# Substitutions in a minibinder against LptC

A lone phenylalanine marked the site, at the point where a target strand gave way to a short loop. The target was the LPS export ABC transporter periplasmic protein LptC from Ignavibacteriota, possibly a single domain of it, and the minibinder had 63 residues. Nothing here was measured: every structure and outcome was a prediction.

Target sequence: MKSFSRWWFAAAFLVCGCEDKTQPSVTSTVDSRTLPQQESWNSTIVVSDSGRISAIIEAGYIRVSELSRQTQMSNGVKVRFFNRDGMESSLLTSEEGSVDELTNNLEARKNVVVVSSDSSKMITEKLYWDNQRQLIHTPEYVQITSAKDRLQGHGFESDQSLKHYRIFRVTGQTQTD

Starting binder: MIIEFGFPENDKDDENKLYVKVSDDDKKYFTDKDPIAIKREGAIFYLEGDVLEVIHYDKDELQ

Predicted structure:
Amino acid sequence: MKSFSRWWFAAAFLVCGCEDKTQPSVTSTVDSRTLPQQESWNSTIVVSDSGRISAIIEAGYIRVSELSRQTQMSNGVKVRFFNRDGMESSLLTSEEGSVDELTNNLEARKNVVVVSSDSSKMITEKLYWDNQRQLIHTPEYVQITSAKDRLQGHGFESDQSLKHYRIFRVTGQTQTD
Amino acid sequence: MIIEFGFPENDKDDENKLYVKVSDDDKKYFTDKDPIAIKREGAIFYLEGDVLEVIHYDKDELQ
């Protein structure tokens, strides 16, 4: 009943002291085919900030790629934005979009429409949400309509509710009654 | 009153120049002047060059 297990433990300890492989930077040794791709259909993503819902994202198809850190959305995208009072401030729709998981920046693509709670409407082909600046922007052609305004331009910046915006290379009209 | 932005007054003279056109007898500024400010109920418009800034507000929020 002697402890040959000490010899066995020492040998096993030396083997356990070796890493199976040296872990290089995660970008070069991680084959994309070894990482799971997460898919979902007709899915909802709730975005919260400090316990308050800031946006609700619905999409027909969602794919999360951990290699690129992108959430890709297709088959229809719908984003409901909420203000600090918890009221819906605007609705975005598009055919496609993506979210950068590191920044929470959003890109909406193809037939992008934003409708604010006061019925202002903006149409473009591609739109960006800069999460740090809390700013909607695009360099593309935009059309903005409201009860009294019909405006167009190339380049646009706005808050999420279309209450304060800038249009670059602007044309159009407003009614002042 | 209708205020128009960026429409040329003739075919080719100033197609790269923005202007403000007002209905009625008000007339428009076509060039540099300082930022043109246009105020209506519920909105303020600032036009500088070819950039329009629009600020919508609720009258109750400003009072």
């Amino acid at each position: 009943m002697k402890s040959f297990s000490r010899w066995w433990f020492a040998a096993a300890f030396l083997v356990c002291g070796c890493e199976d492989k040296t872990q290089p930077s995660v970008t070069s040794t991680v084959d994309s085919r070894t990482l799971p791709q997460q898919e979902s259909w007709n899915s909802t993503i709730v975005v919260s900030d400090s316990g308050r819902i800031s946006a609700i994202i619905e999409a027909g198809y969602i794919r999360v790629s951990e290699l690129s850190r992108q959430t890709q959305m297709s088959n229809g995208v719908k984003v409901r934005f909420f203000n600090r009072d918890g009221m819906e401030s605007s609705l975005l729709t598009s055919e496609e979009g993506s979210v950068d998981e590191l920044t929470n920046n959003l890109e909406a693509r193809k037939n992008v429409v934003v409708v604010s709670s006061d019925s202002s409407k903006m149409i473009t082909e591609k739109l960006y949400w800069d999460n740090q600046r809390q700013l909607i922007h695009t360099p593309e052609y935009v059309q903005i309509t409201s009860a009294k305004d019909r405006l167009q331009g190339h380049g646009f910046e706005s808050d999420q509710s279309l209450k304060h915006y800038r249009i670059f290379r602007v044309t159009g009209q407003t009614q002042t009654d | 009153m209708i205020i128009e932005f960026g429409f040329p007054e003739n075919d080719k003279d100033d197609e790269n120049k923005l202007y403000v056109k007002v209905s009625d007898d008000d007339k428009k500024y076509f060039t540099d002047k300082d930022p043109i400010a246009i105020k209506r109920e519920g909105a303020i418009f600032y036009l500088e060059g070819d950039v329009l800034e629009v600020i919508h507000y609720d009258k109750d929020e400003l009072q």

In the starting model, binder strand 1 paired its backbone with target G172 to T176, while strand 5 and the preceding loop paired with target K163 to V170. A script chose the substitutions, and each candidate was compared with the parent sequence, the best design up to that point.

## Candidate 1: I3L/F7Y/R40L

I3L/F7Y/R40L was flagged for a large drop in predicted affinity. Binder R40, on strand 3, had formed a salt bridge with target D149 and a hydrogen bond with T174, which a leucine side chain cannot supply. Binder I3 had rested against target T176, and loop residue F7 had no lasting partner. No reliable complex emerged, so losing the arginine was only a plausible cause.

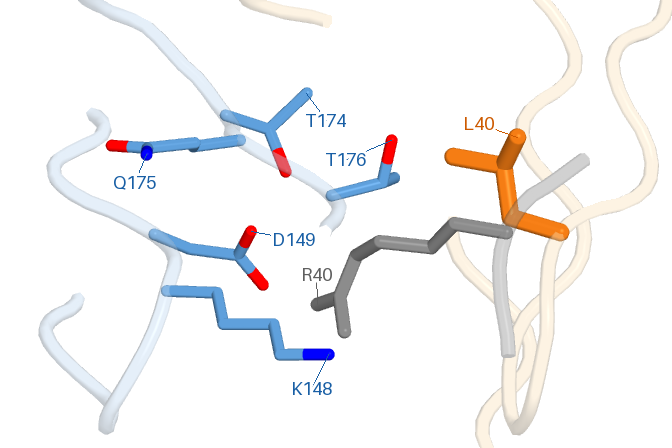
R40L near target K148, D149 and T174 to T176, with the old side chain gray, the new one orange and target residues blue. Each close-up shows one of several predicted models, with close polar atoms joined by dashes; a bond that most other predictions lack is treated as absent in the text.

## Candidate 2: M1R/F7I/R40K

M1R/F7I/R40K left the modelled stability of the complex about unchanged. Binder K40 kept the links to target D149 and T174 and added a hydrogen bond to the Q175 backbone, suggesting that another long cation could serve here. Binder R1 retained its backbone bond to target T176 without methionine's packing, and I7 found no steady partner. The parent sequence stayed.

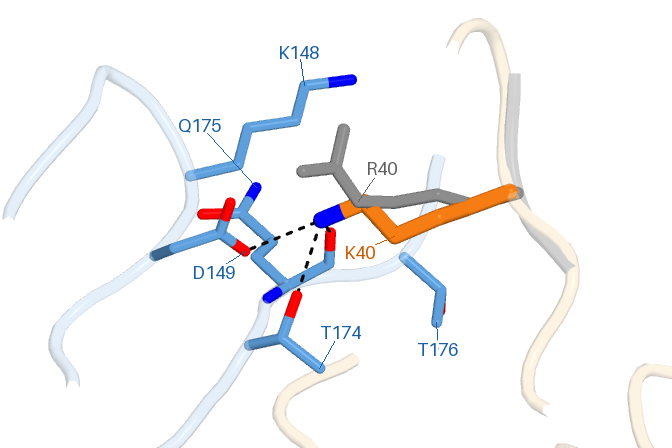
R40K with target K148, D149 and T174 to T176.

## Candidate 3: R40G/L47F/V51E

R40G/L47F/V51E made predicted binding much weaker. Glycine removed the side chain that had reached target D149, and glutamate put a charge where binder V51 had lain against target F168. Binder L47, on strand 4, had only grazed target V170. The candidate could not be placed with confidence, and the three effects were inseparable.

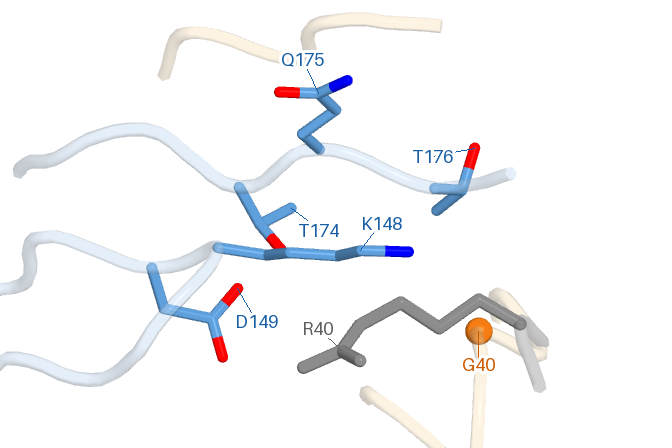
R40G with target K148, D149 and T174 to T176.

## Candidate 4: I2Q/V51M/H56W

With I2Q/V51M/H56W introduced, computed binding weakened sharply. Binder I2, V51 and H56 had leaned on target Q173, F168 and K163, respectively, with H56 also pairing backbones with K163. Larger side chains may have crowded strand 5, but there was no dependable model to show it.

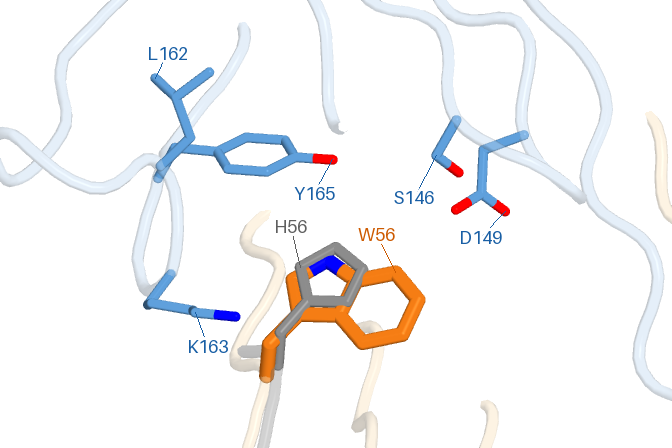
H56W with target S146, D149, L162, K163 and Y165.

## Candidate 5: F7N/F30Y/D50S

F7N/F30Y/D50S was expected to improve binding. Where F7 had been idle, binder N7 lay against target R169 and hydrogen-bonded to the backbone of R169 and V170, as a small amide can at an exposed loop. Binder S50 kept the backbone bond to target R169 but lost aspartate's packing there and the bond to V170. Binder L18 gained contact with target R169, F5 lost its packing against G172, and Y30 stayed off the interface.

Position 7 seemed the likeliest contributor, though it was not isolated. All three substitutions entered the parent sequence.

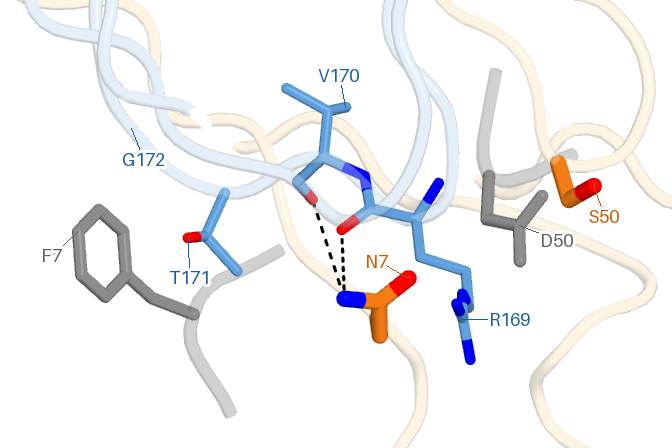
D50S and F7N with target R169 to G172.

## Candidate 6: E4K/E53N/V54Q

The E4K/E53N/V54Q variant probably bound far less strongly, by prediction. Binder E53 had hydrogen-bonded to target H164 and formed a salt bridge with R166, V54 had packed against Y165, and E4 was peripheral. No trustworthy complex was found. Removing the acid and making position 54 polar may both have loosened strand 5.

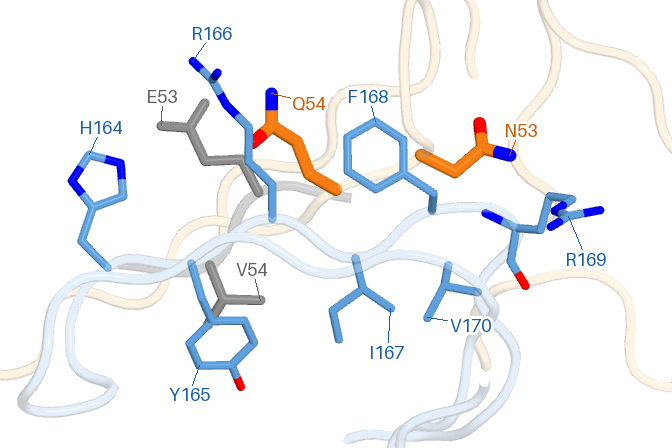
E53N and V54Q, overlaid on the parent's pose, with target H164 to V170.

## Candidate 7: I3Q/V54L

I3Q/V54L registered a steep fall in computed affinity. Binder I3 and V54 had paired backbones with target T174 and Y165, respectively. Both were β-branched, a shape that favors strands, and neither replacement was. Weaker pairing was one possible explanation, although the binder's placement was too uncertain to check.

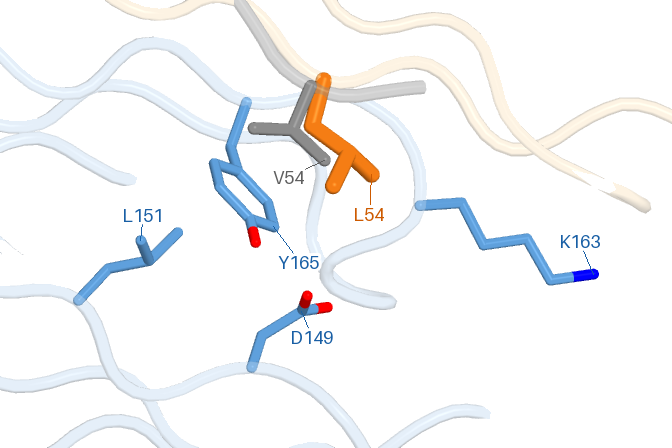
V54L with target D149, L151, K163 and Y165.

## Candidate 8: M1Y/L52Q

M1Y/L52Q greatly destabilized the predicted complex. Binder L52, on strand 5, had nestled against target L151 and V170 while pairing backbones with I167, and M1 had bonded through its backbone to T176 and D177. A polar amide probably suited the greasy patch poorly, but no convincing arrangement emerged and M1Y could have contributed.

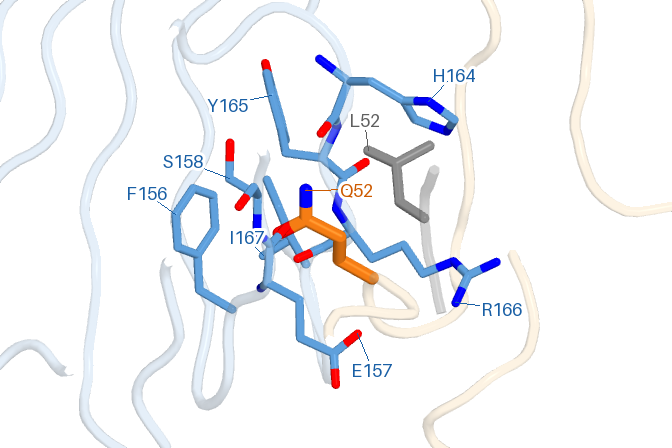
L52Q, overlaid on the parent's pose, with target F156 to S158 and H164 to I167.

## Candidate 9: I2L/E15L/L52E

I2L/E15L/L52E made modelled binding far weaker. Binder I2 had touched target Q173, and loop residue E15 had only brushed R169. The bound arrangement was unresolved, but burying a carboxylate against target L151 and V170 would cost it its water, making L52E the main suspect.

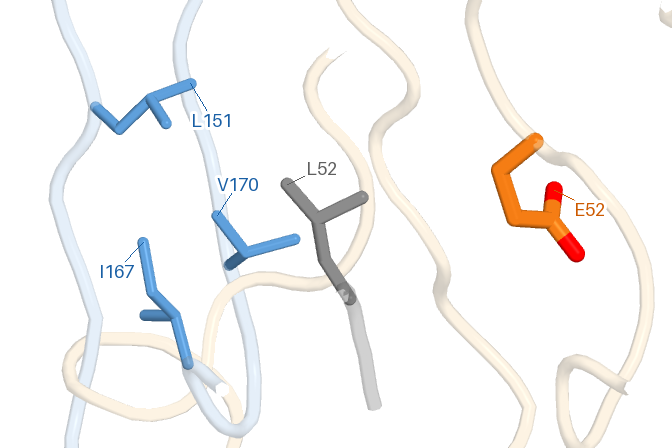
L52E, overlaid on the parent's pose, with target L151, I167 and V170.

## Candidate 10: E4N/L52E

When E4N/L52E was introduced, predicted binding fell heavily. Binder E4 had scarcely reached target G172 and Q173, so it had little contact to lose. Again no reliable complex formed. The same result with different companions strengthened the inference against an acid at binder position 52.

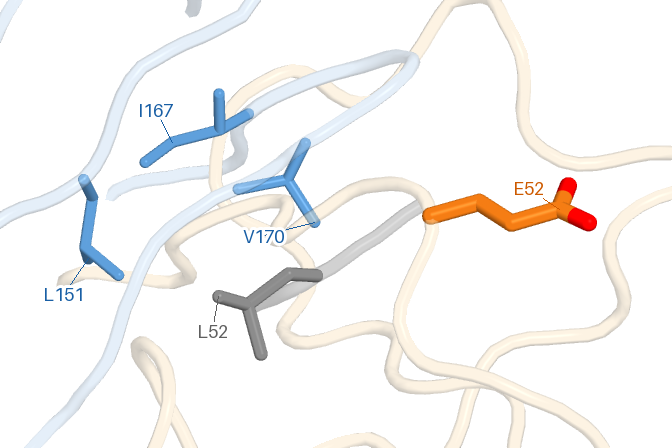
L52E, overlaid on the parent's pose, beside target L151, I167 and V170.

## Candidate 11: L52K/H56Y

L52K/H56Y was expected to weaken binding greatly. Lysine offered the opposite charge to target L151 and V170, while tyrosine enlarged the binder residue beside target K163. The binder had no secure placement. Together with the glutamine and glutamate results, this pointed to lost nonpolar packing at position 52, though H56Y was not excluded.

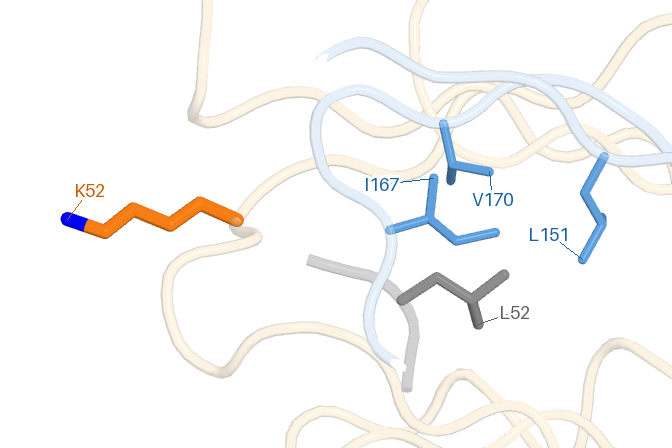
L52K, overlaid on the parent's pose, with target L151, I167 and V170.

## Candidate 12: I2Q/S50Q

The I2Q/S50Q variant probably bound about as strongly as the parent sequence in the model. Binder Q2 kept contact with target Q173 and added packing and a hydrogen bond to Q175, with no evident net benefit. Binder Q50 preserved the backbone bond to target R169. Neither was carried forward, but this tolerance of I2Q shifted suspicion in candidate 4 toward V51M or H56W.

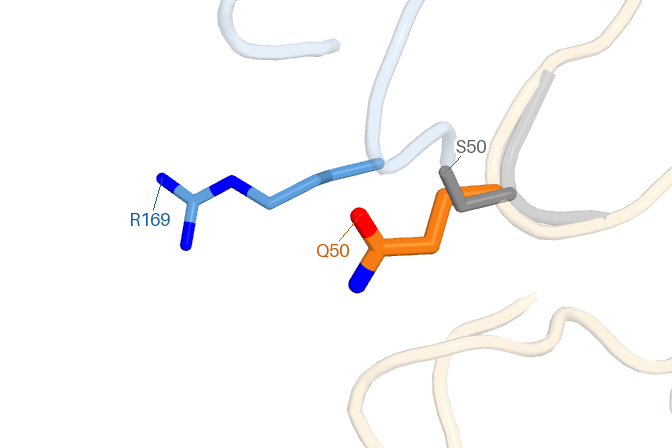
S50Q with target R169.

## Candidate 13: I3T/G6D/R40D

I3T/G6D/R40D was flagged for lower predicted affinity. Binder D40 lost arginine's links to target D149 and T174, and the neighboring binder K39 took them over, perhaps cushioning the loss. Binder T3 kept its backbone pairing but no longer packed against target T176, while D6 remained marginal. At the target loop, binder N7 lost its bond to V170, and L18 came away from R169 and V170. No single substitution could be blamed.

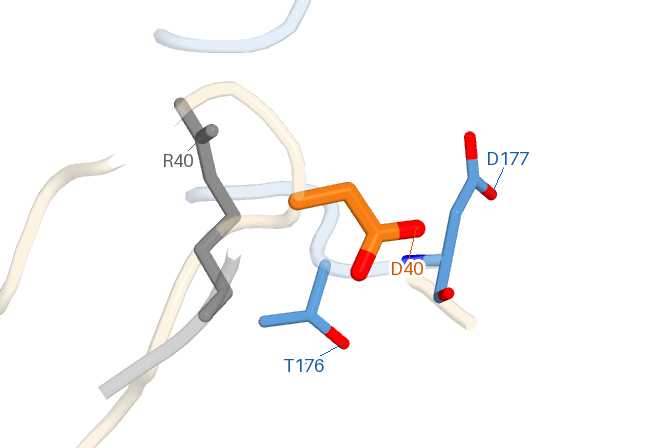
R40D with target T176 and D177, the parent binder overlaid on the candidate's pose.

## Candidate 14: I3L/N7I

I3L/N7I stabilized the modelled complex. Binder L3 kept the backbone bond to target T174 and now packed against both T174 and T176. Binder I7 exchanged asparagine's hydrogen bonds for packing that spanned target R169 and T171. Binder F45 gained contact with target T176, while M1 loosened its hold there and F5 left Q173.

Threonine methyl groups and the arginine stem offer nonpolar surface, which may explain the gain. Neither substitution was tested alone, and both entered the parent sequence.

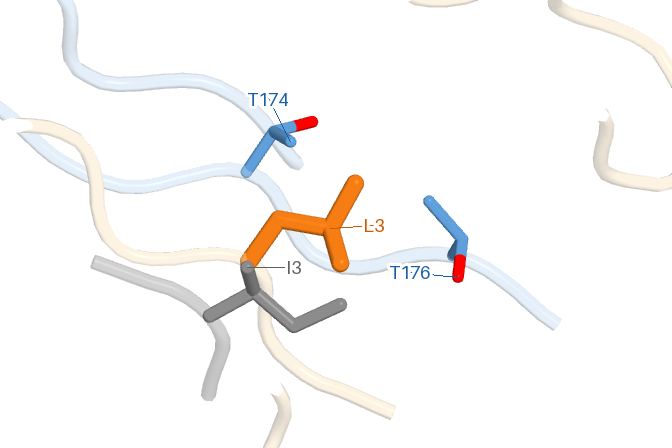
I3L with target T174 and T176.

## Candidate 15: G6I/S50Y

G6I/S50Y made computed binding much weaker. Binder Y50 kept the backbone bond to target R169, but I6 lost glycine's faint contact with V170 and T171. The binder shifted, and M1 and L3 lost their backbone pairing with target T176 and T174. New links from binder K27 and Y29 to target D149 did not make up for this. Bulk at either substituted position may have displaced strand 1.

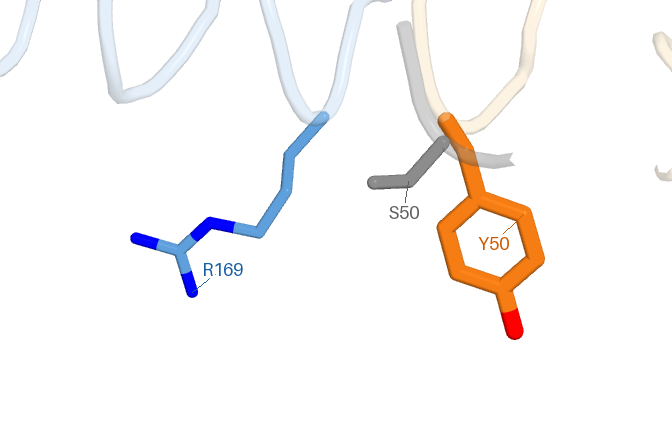
S50Y with target R169.

## Candidate 16: S50V/L52F

Introducing S50V/L52F weakened predicted binding severely. Binder S50 and L52 had made backbone bonds to target R169 and I167, with the leucine resting on V170. No credible complex was obtained. Phenylalanine, though nonpolar, may have been too large, or valine may have strained the binder loop.

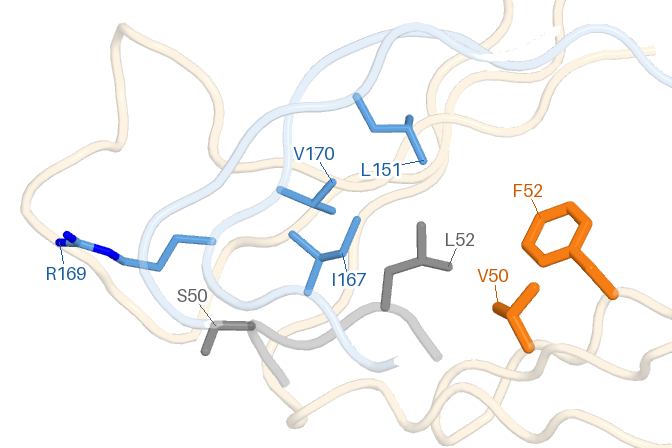
L52F and S50V, overlaid on the parent's pose, with target L151, I167, R169 and V170.

## Candidate 17: I2H/G6F/E15Y

I2H/G6F/E15Y was expected to weaken binding by a wide margin. Binder H2 added a hydrogen bond to target Q173, Y15 settled against R169, and F6 hardly reached T171. Binder M1 and F5 gained packing, while L18 lost target R169 and F45 lost T176. These mixed changes did not explain so large a drop.

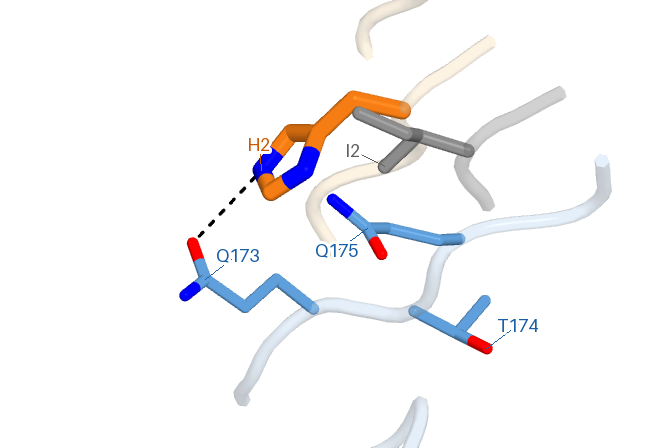
I2H with target Q173, T174 and Q175.

## The design carrying I3L/F7I/F30Y/D50S

Candidate 14 was the best overall, with a confidently modelled interface and far better predicted binding than the start.

Final binder: MILEFGIPENDKDDENKLYVKVSDDDKKYYTDKDPIAIKREGAIFYLEGSVLEVIHYDKDELQ

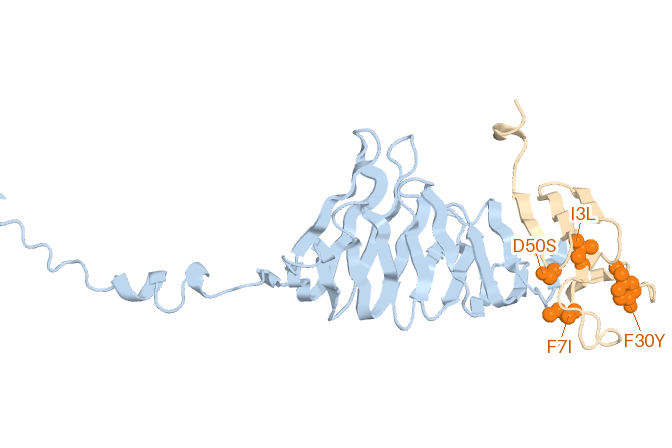
The whole final complex, with the target pale blue, the binder pale orange and side chains that differ from the start as orange spheres.

## What this target wants from a binder

The predictions favored backbone pairing along both target segments, through binder positions 1, 3 and 5 and positions 50, 52, 54 and 56. On strand 5 they favored leucine at 52 against target V170, valines at 51 and 54 against F168 and Y165, glutamate at 53 beside H164 and R166, and histidine at 56 beside K163.

Elsewhere, the preferred model placed nonpolar binder residues L3, F5 and F45 around target T174, and I7 and L18 against the R169 loop, although F5, L18 and F45 were never varied. A long cation suited binder position 40, where arginine paired with target D149 at the start and D177 at the end.

The predictions argued against polar, charged or aromatic replacements at binder position 52, loss of the positive charge at 40, bulky residues at 6 or 56, and replacement of the strand 5 valines. Because substitutions always came in groups, each of these preferences remained an inference.